Client: The target is a barstar (barnase inhibitor) domain-containing protein from Candidatus Accumulibacter.

Target sequence: MSLRPLQTLLEDSGQAGIYHLPGSGRATVRRAAEAGGLACFEVNVADTDRMDLVLATLGRGLDFPEWYGNNLDALKDCLTDFSWCEAAGYVLIISHAEALQAADPAAFKALNEVFGAAIAEWRSQDFPLWVFYDLRSDGLATLPTLA

Starting minibinder: SYRERERKIKKKILEILYKGLEKEDKEFVKEVSKNGKLAFFIHKSTKDEDEEIRERAKNVRELMRELAIKILEEEEEQ

Consultant: All structures and effects on binding discussed here are computed predictions, not measurements.

Client: The first round is L72→A. In the binder's fourth helix, L72 packs against the target's L3 and R31. What happens?

Consultant: The change is computed to be unfavorable, and the variant has no reliable placement on the target. Leucine can reach both another leucine and the hydrocarbon stem of an arginine, so alanine probably leaves a gap in this design. The starting sequence remains the incumbent, the best design so far.

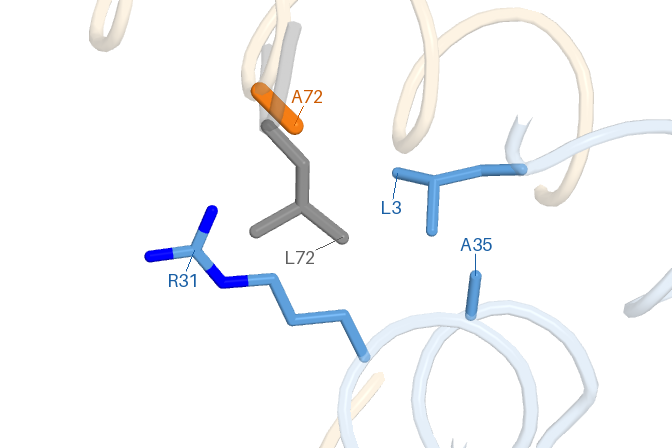
L72→A is overlaid on the incumbent's pose near target L3, R31 and A35, with the old side chain gray, the new one orange and target residues blue. Only one of the repeated predictions is pictured each time, with dashes for its possible hydrogen bonds; the text counts only contacts that most of the models share.

Client: Next is G36→F/R65→N. Binder G36, in the third helix, grazes target E86 and A87. R65, in the fourth, hydrogen-bonds to target Q7 and T8 and leans on Q7.

Consultant: That pair ranks far lower, with no dependable binding mode, and is dropped. Asparagine may be too short to make arginine's hydrogen bonds, or phenylalanine may crowd the target's loop. Either could be responsible.

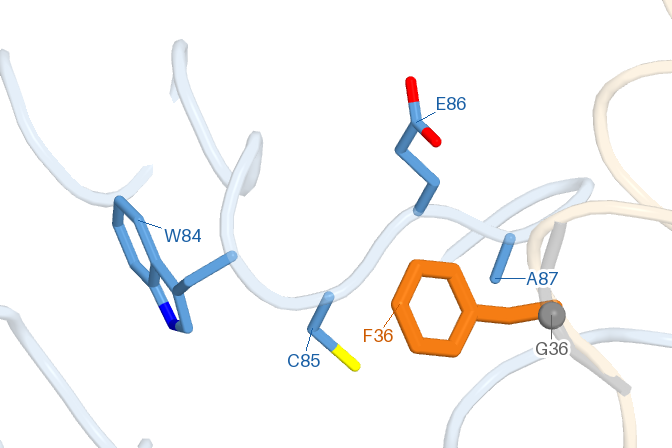
G36→F is overlaid on the incumbent's pose beside target W84, C85, E86 and A87.

Client: What about I69→L/L72→A? I69 sits in the fourth helix against target L3, R4 and Q7, while L72 touches L3 and R31.

Consultant: It ranks lower than the incumbent, and its position on the target is uncertain. L72→A does that by itself, so we learn little about leucine at 69, except that it doesn't rescue the design.

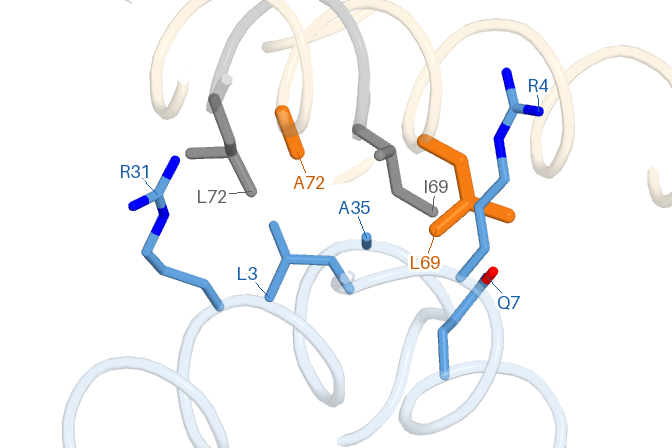
I69→L/L72→A is shown with target L3, R4, Q7, R31 and A35.

Client: Now G36→H/H43→N, both in the third helix. G36 just brushes target E86 and A87. H43 rests on target A88 and F127 and hydrogen-bonds to the backbone of D126.

Consultant: The ranking is essentially unchanged, so the incumbent stays. H36 packs against target A39 and A87, while N43 keeps only faint contact with the histidine's former partners. Binder K37 also gains a backbone hydrogen bond with target E86, and binder E73 a salt bridge with target R4. The gains plausibly offset the loss at 43.

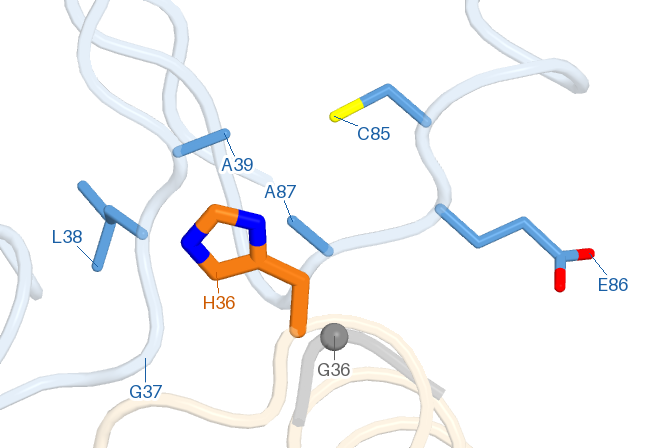
G36→H is shown among target G37, L38, A39, C85, E86 and A87.

Client: And K44→E/E76→Y? K44, in the third helix, lies against target F127. E76, near the end of the fourth, packs on target R31 and forms a salt bridge with it.

Consultant: These changes are computed to be strongly unfavorable, and no convincing complex emerges. Tyrosine cannot supply the negative charge that pairs with R31, and a glutamate at 44 might repel the target's nearby D126. Their effects can't be separated, and neither is kept.

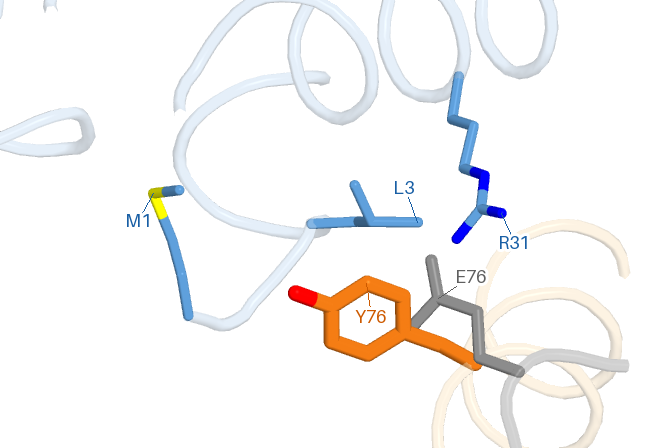
E76→Y is shown with target M1, L3 and R31.

Client: This round is I69→E/L72→E, replacing the residues that cover target L3, R4, Q7 and R31.

Consultant: The variant ranks lower and lacks a trustworthy pose. Glutamates might seem suited to those arginines, but both positions also touch the hydrophobic L3. Burying charges against it probably costs more than any salt bridge would repay.

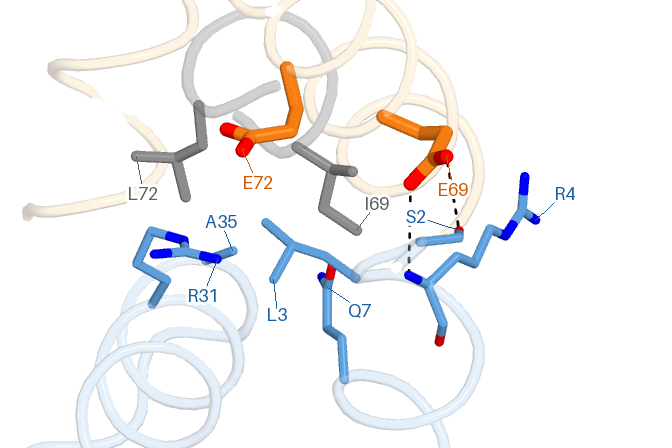
I69→E/L72→E is shown with target S2, L3, R4, Q7, R31 and A35.

Client: How does I69→V fare alone? The isoleucine's partners are again target L3, R4 and Q7.

Consultant: It is computed to be unfavorable, with the docking left in doubt. Valine keeps isoleucine's branching and hydrophobic character but is a carbon shorter, which suggests that this spot depends on reach and fit. I69 stays.

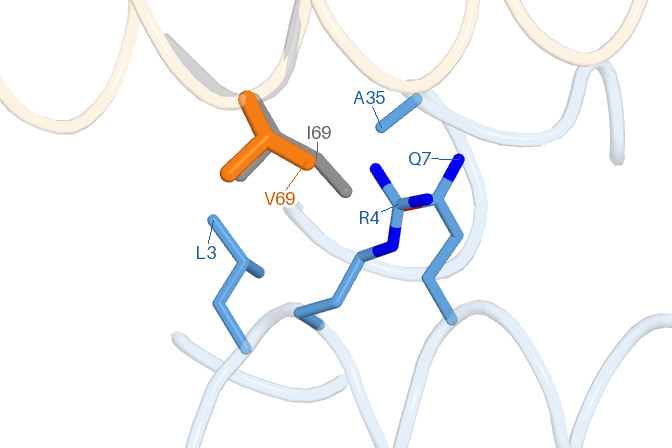
I69→V is shown next to target L3, R4, Q7 and A35.

Client: Then comes M64→F. This methionine in the fourth helix makes no consistent contact with the target.

Consultant: The design ranks far higher and becomes the incumbent. F64 packs against target A35, and further along the helix binder E73 now lies against target R4 and forms a salt bridge with it. A rigid aromatic ring probably covers this small-residue surface better than flexible methionine does, and it may help seat the whole helix.

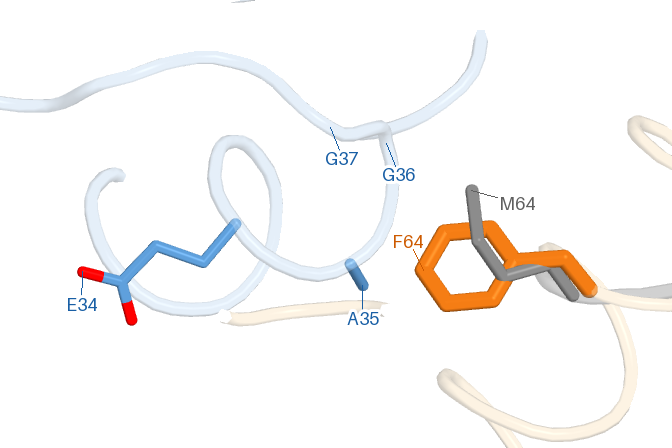
M64→F is shown beside target E34, A35, G36 and G37.

Client: With F64 in place, what does R61→E/L72→A do? R61, in the fourth helix, has no regular partner on the target, and L72 now packs on target R31.

Consultant: Together they are computed to be favorable, and both go into the incumbent. E61 only skims target A88, and A72 only skims L3. However, binder R65 now packs on target G36 and hydrogen-bonds to its backbone, and binder E73 gains contact with L3. The helix may settle a little differently. Since L72→A ranks lower in the starting design, its effect may depend on F64 or E61, or E61 may simply outweigh a cost.

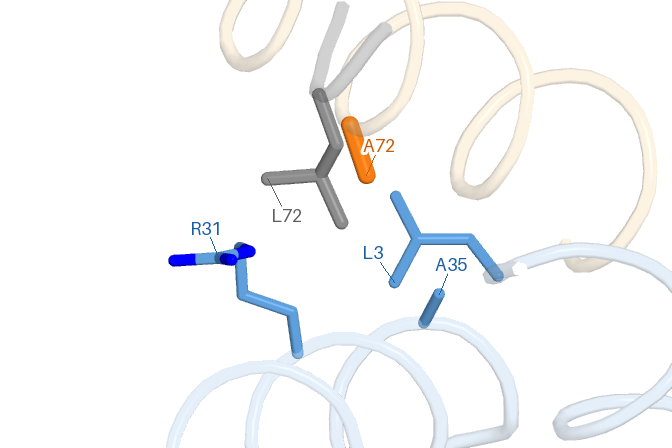
L72→A is shown with target L3, R31 and A35.

Client: Next, E66→V/E76→G, both in the fourth helix. E66 forms a salt bridge with target R4. E76 forms one with R31 and also touches L3.

Consultant: This ranks far lower and is discarded. V66 has no lasting contact with the target, and G76 scarcely reaches R31. Losing the charge pairing with both arginines is the likely cause, though glycine may also loosen the end of the helix.

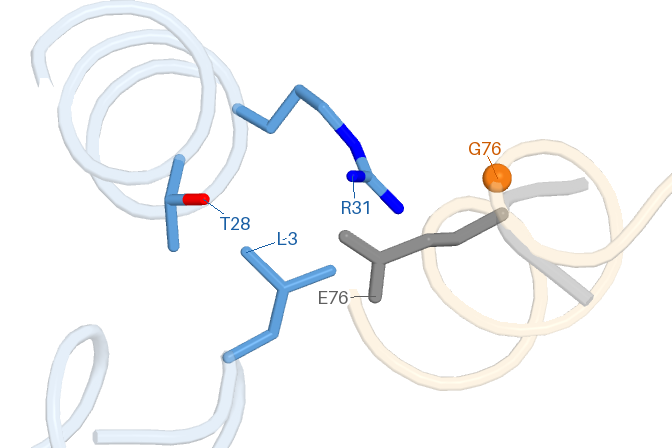
E76→G is shown near target L3, T28 and R31.

Client: What of E73→Q/E76→R? Both glutamates touch target L3. E73 also packs and pairs with R4, while E76 pairs with R31.

Consultant: The result is computed to be highly unfavorable, and the binder has no clear placement. Glutamine removes one negative charge and arginine reverses the other, which presumably suits this positive patch poorly. Both glutamates remain.

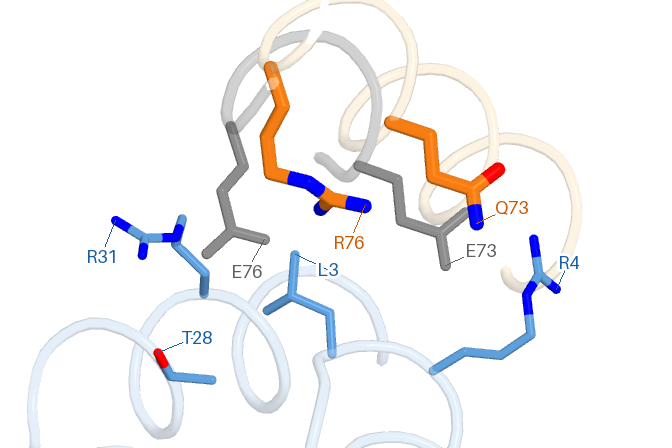
E73→Q/E76→R is overlaid on the incumbent's pose with target L3, R4, T28 and R31.

Client: Now H43→Y/I69→A. H43 still contacts target A88, F127 and the D126 backbone. I69 now touches target A35 as well as L3, R4 and Q7.

Consultant: It ranks far below the incumbent, without a credible pose. Alanine would remove even more packing than valine, and the larger tyrosine may not preserve histidine's hydrogen bond. Both contact patches are altered, so the blame can't be assigned.

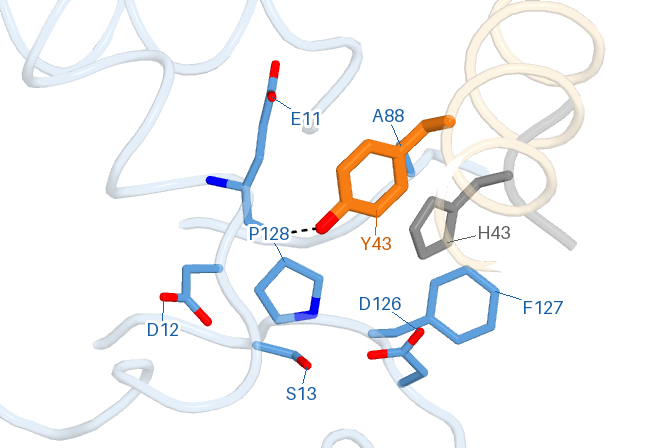
H43→Y is shown with target E11, D12, S13, A88, D126, F127 and P128.

Client: And H43→Y/I69→E, which replaces the same residues and so involves the same contacts?

Consultant: That too is computed to be very unfavorable, and the complex is again uncertain. Glutamate would put a charge beside target L3 and A35, a likely mismatch. Tyrosine at 43 appears only alongside a change at 69, so its own effect is unknown. The incumbent stands.

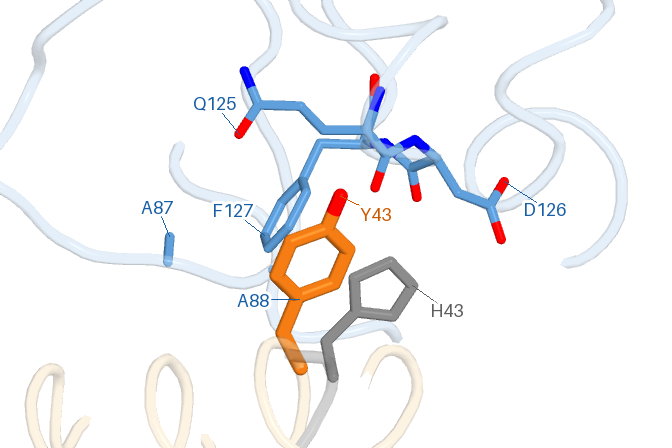
H43→Y is overlaid on the incumbent's pose near target A87, A88, Q125, D126 and F127.

Client: This round has L21→F/V60→T. L21 is in the binder's first helix and V60 in its fourth, and neither steadily touches the target.

Consultant: The pair ranks higher and is carried forward as the incumbent. Neither new side chain engages the target, but binder S33, in the second helix, gains a hydrogen bond to the backbone of target E34. A shift in how the binder's helices pack together is possible, though the contacts don't really explain the result.

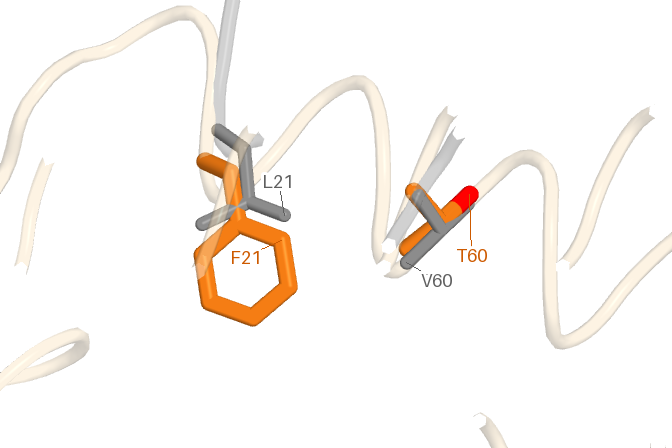
L21→F/V60→T is shown, with no target residue close enough to be drawn.

Client: What about K44→A/E61→D? K44 now only grazes target F127, and E61 is just as lightly in touch with A88.

Consultant: The variant ranks far lower, so it is set aside. Neither A44 nor D61 holds any contact with the target, but such faint losses hardly account for so large a drop. Aspartate supports a helix less well than glutamate, which could contribute.

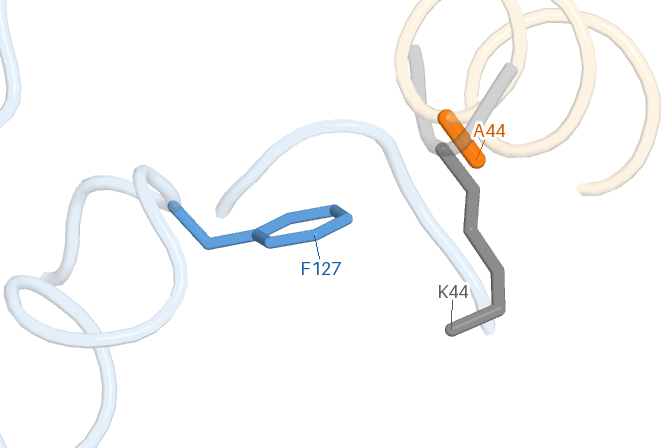
K44→A is shown beside target F127.

Client: Next is I69→M/E75→D. I69 packs against target L3, R4, Q7 and A35, while E75, in the same helix, has no steady contact.

Consultant: This is computed to be unfavorable and isn't kept. M69 retains L3, R4 and Q7 but loses A35, and binder E73 no longer packs on L3. D75 stays clear of the target. Unbranched methionine may fill the site less snugly, although an effect of aspartate on the helix can't be excluded.

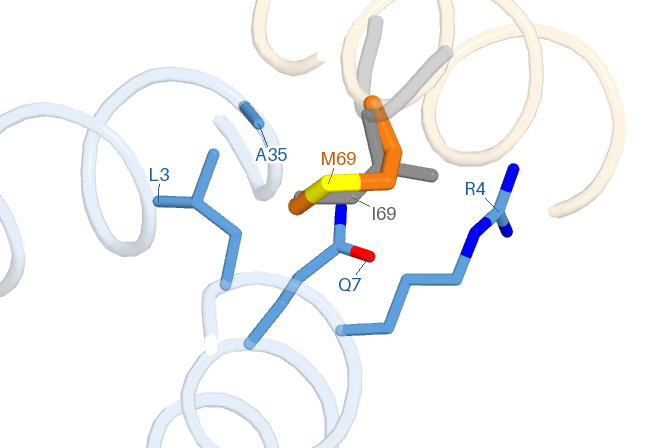
I69→M is shown with target L3, R4, Q7 and A35.

Client: How about S33→T/E73→K? S33 hydrogen-bonds to the backbone of target E34. E73 touches target L3 and forms a salt bridge with R4.

Consultant: It ranks much lower, and no reliable pose is found. Lysine facing R4 would turn attraction into repulsion, which is the likelier problem. Threonine keeps a hydroxyl, but its added methyl could also interfere. The incumbent is unchanged.

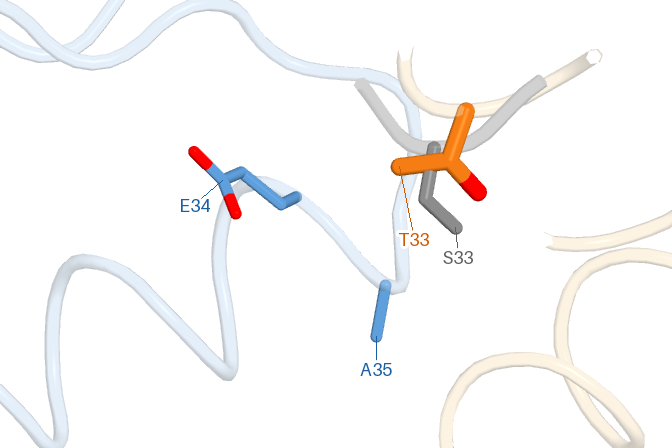
S33→T is overlaid on the incumbent's pose beside target E34 and A35.

Client: And I69→E/E76→V? I69 has the same partners as before, and E76 now simply packs against target L3.

Consultant: The pair is computed to be strongly unfavorable, leaving the binding mode unresolved. As in the other variants with E69, a charge in a hydrophobic spot is a plausible cause. Valine at 76 also removes a negative charge near the target's arginines.

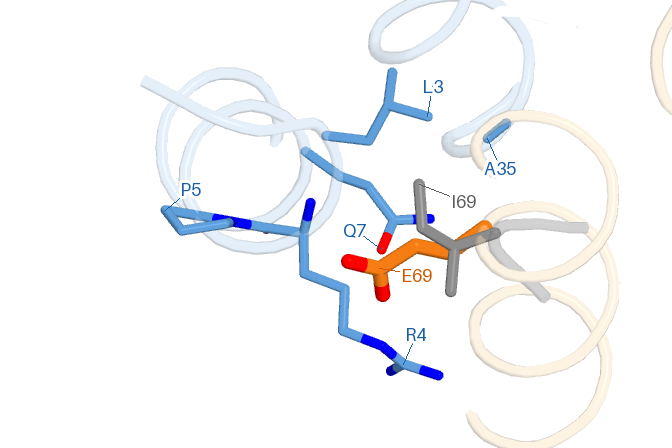
I69→E is overlaid on the incumbent's pose with target L3, R4, P5, Q7 and A35.

Client: Which design is best overall?

Consultant: The incumbent, carrying L21→F/V60→T/R61→E/M64→F/L72→A. It ranks far higher than the starting design, and its interface is predicted with confidence.

Final sequence: SYRERERKIKKKILEILYKGFEKEDKEFVKEVSKNGKLAFFIHKSTKDEDEEIRERAKNTEELFRELAIKIAEEEEEQ

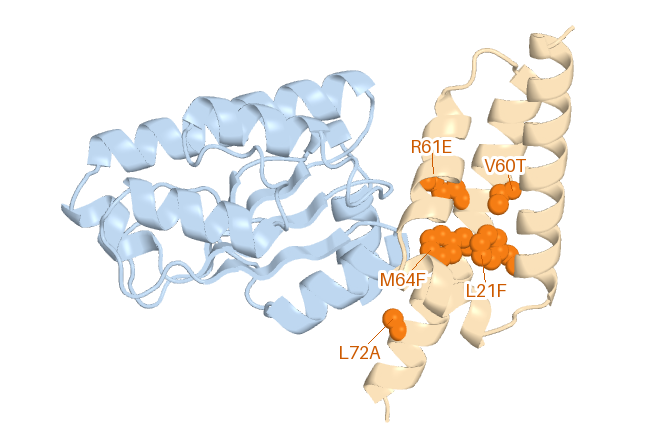
The whole final complex is shown with the target pale blue, the binder pale orange and side chains that differ from the start as orange spheres.

Client: So what does this target want from a binder?

Consultant: The predictions favor a fourth helix with hydrophobic packing flanked by matching charges. Isoleucine at 69 fits against target L3, R4, Q7 and A35, and every variant replacing it ranks lower, though only valine is tried alone. Phenylalanine at 64 is the clearest single gain and ends up against target G37, while binder A68 covers A35. Glutamates at 66 and 73 pair with target R4, E76 rests on L3, and R65 pairs with target E11 and hydrogen-bonds to Q7 and G36.

The third helix supplies the other patch. Binder A39 sits on target G37, the rings of F40 and H43 pack on target F127 and the loop from E86 to A88, and K47 pairs with target D126. Binder S33 adds a hydrogen bond to the target's E34 backbone. Of these positions, 39, 40 and 47 are never varied, so their roles rest on the modelled structure alone.

The predictions argue against shrinking or charging position 69 and against removing or reversing the negative charges near the target's arginines, although most of that evidence comes from paired changes. They favor alanine at 72 only in the company of F64 and E61, so a change is best judged in the design that will carry it.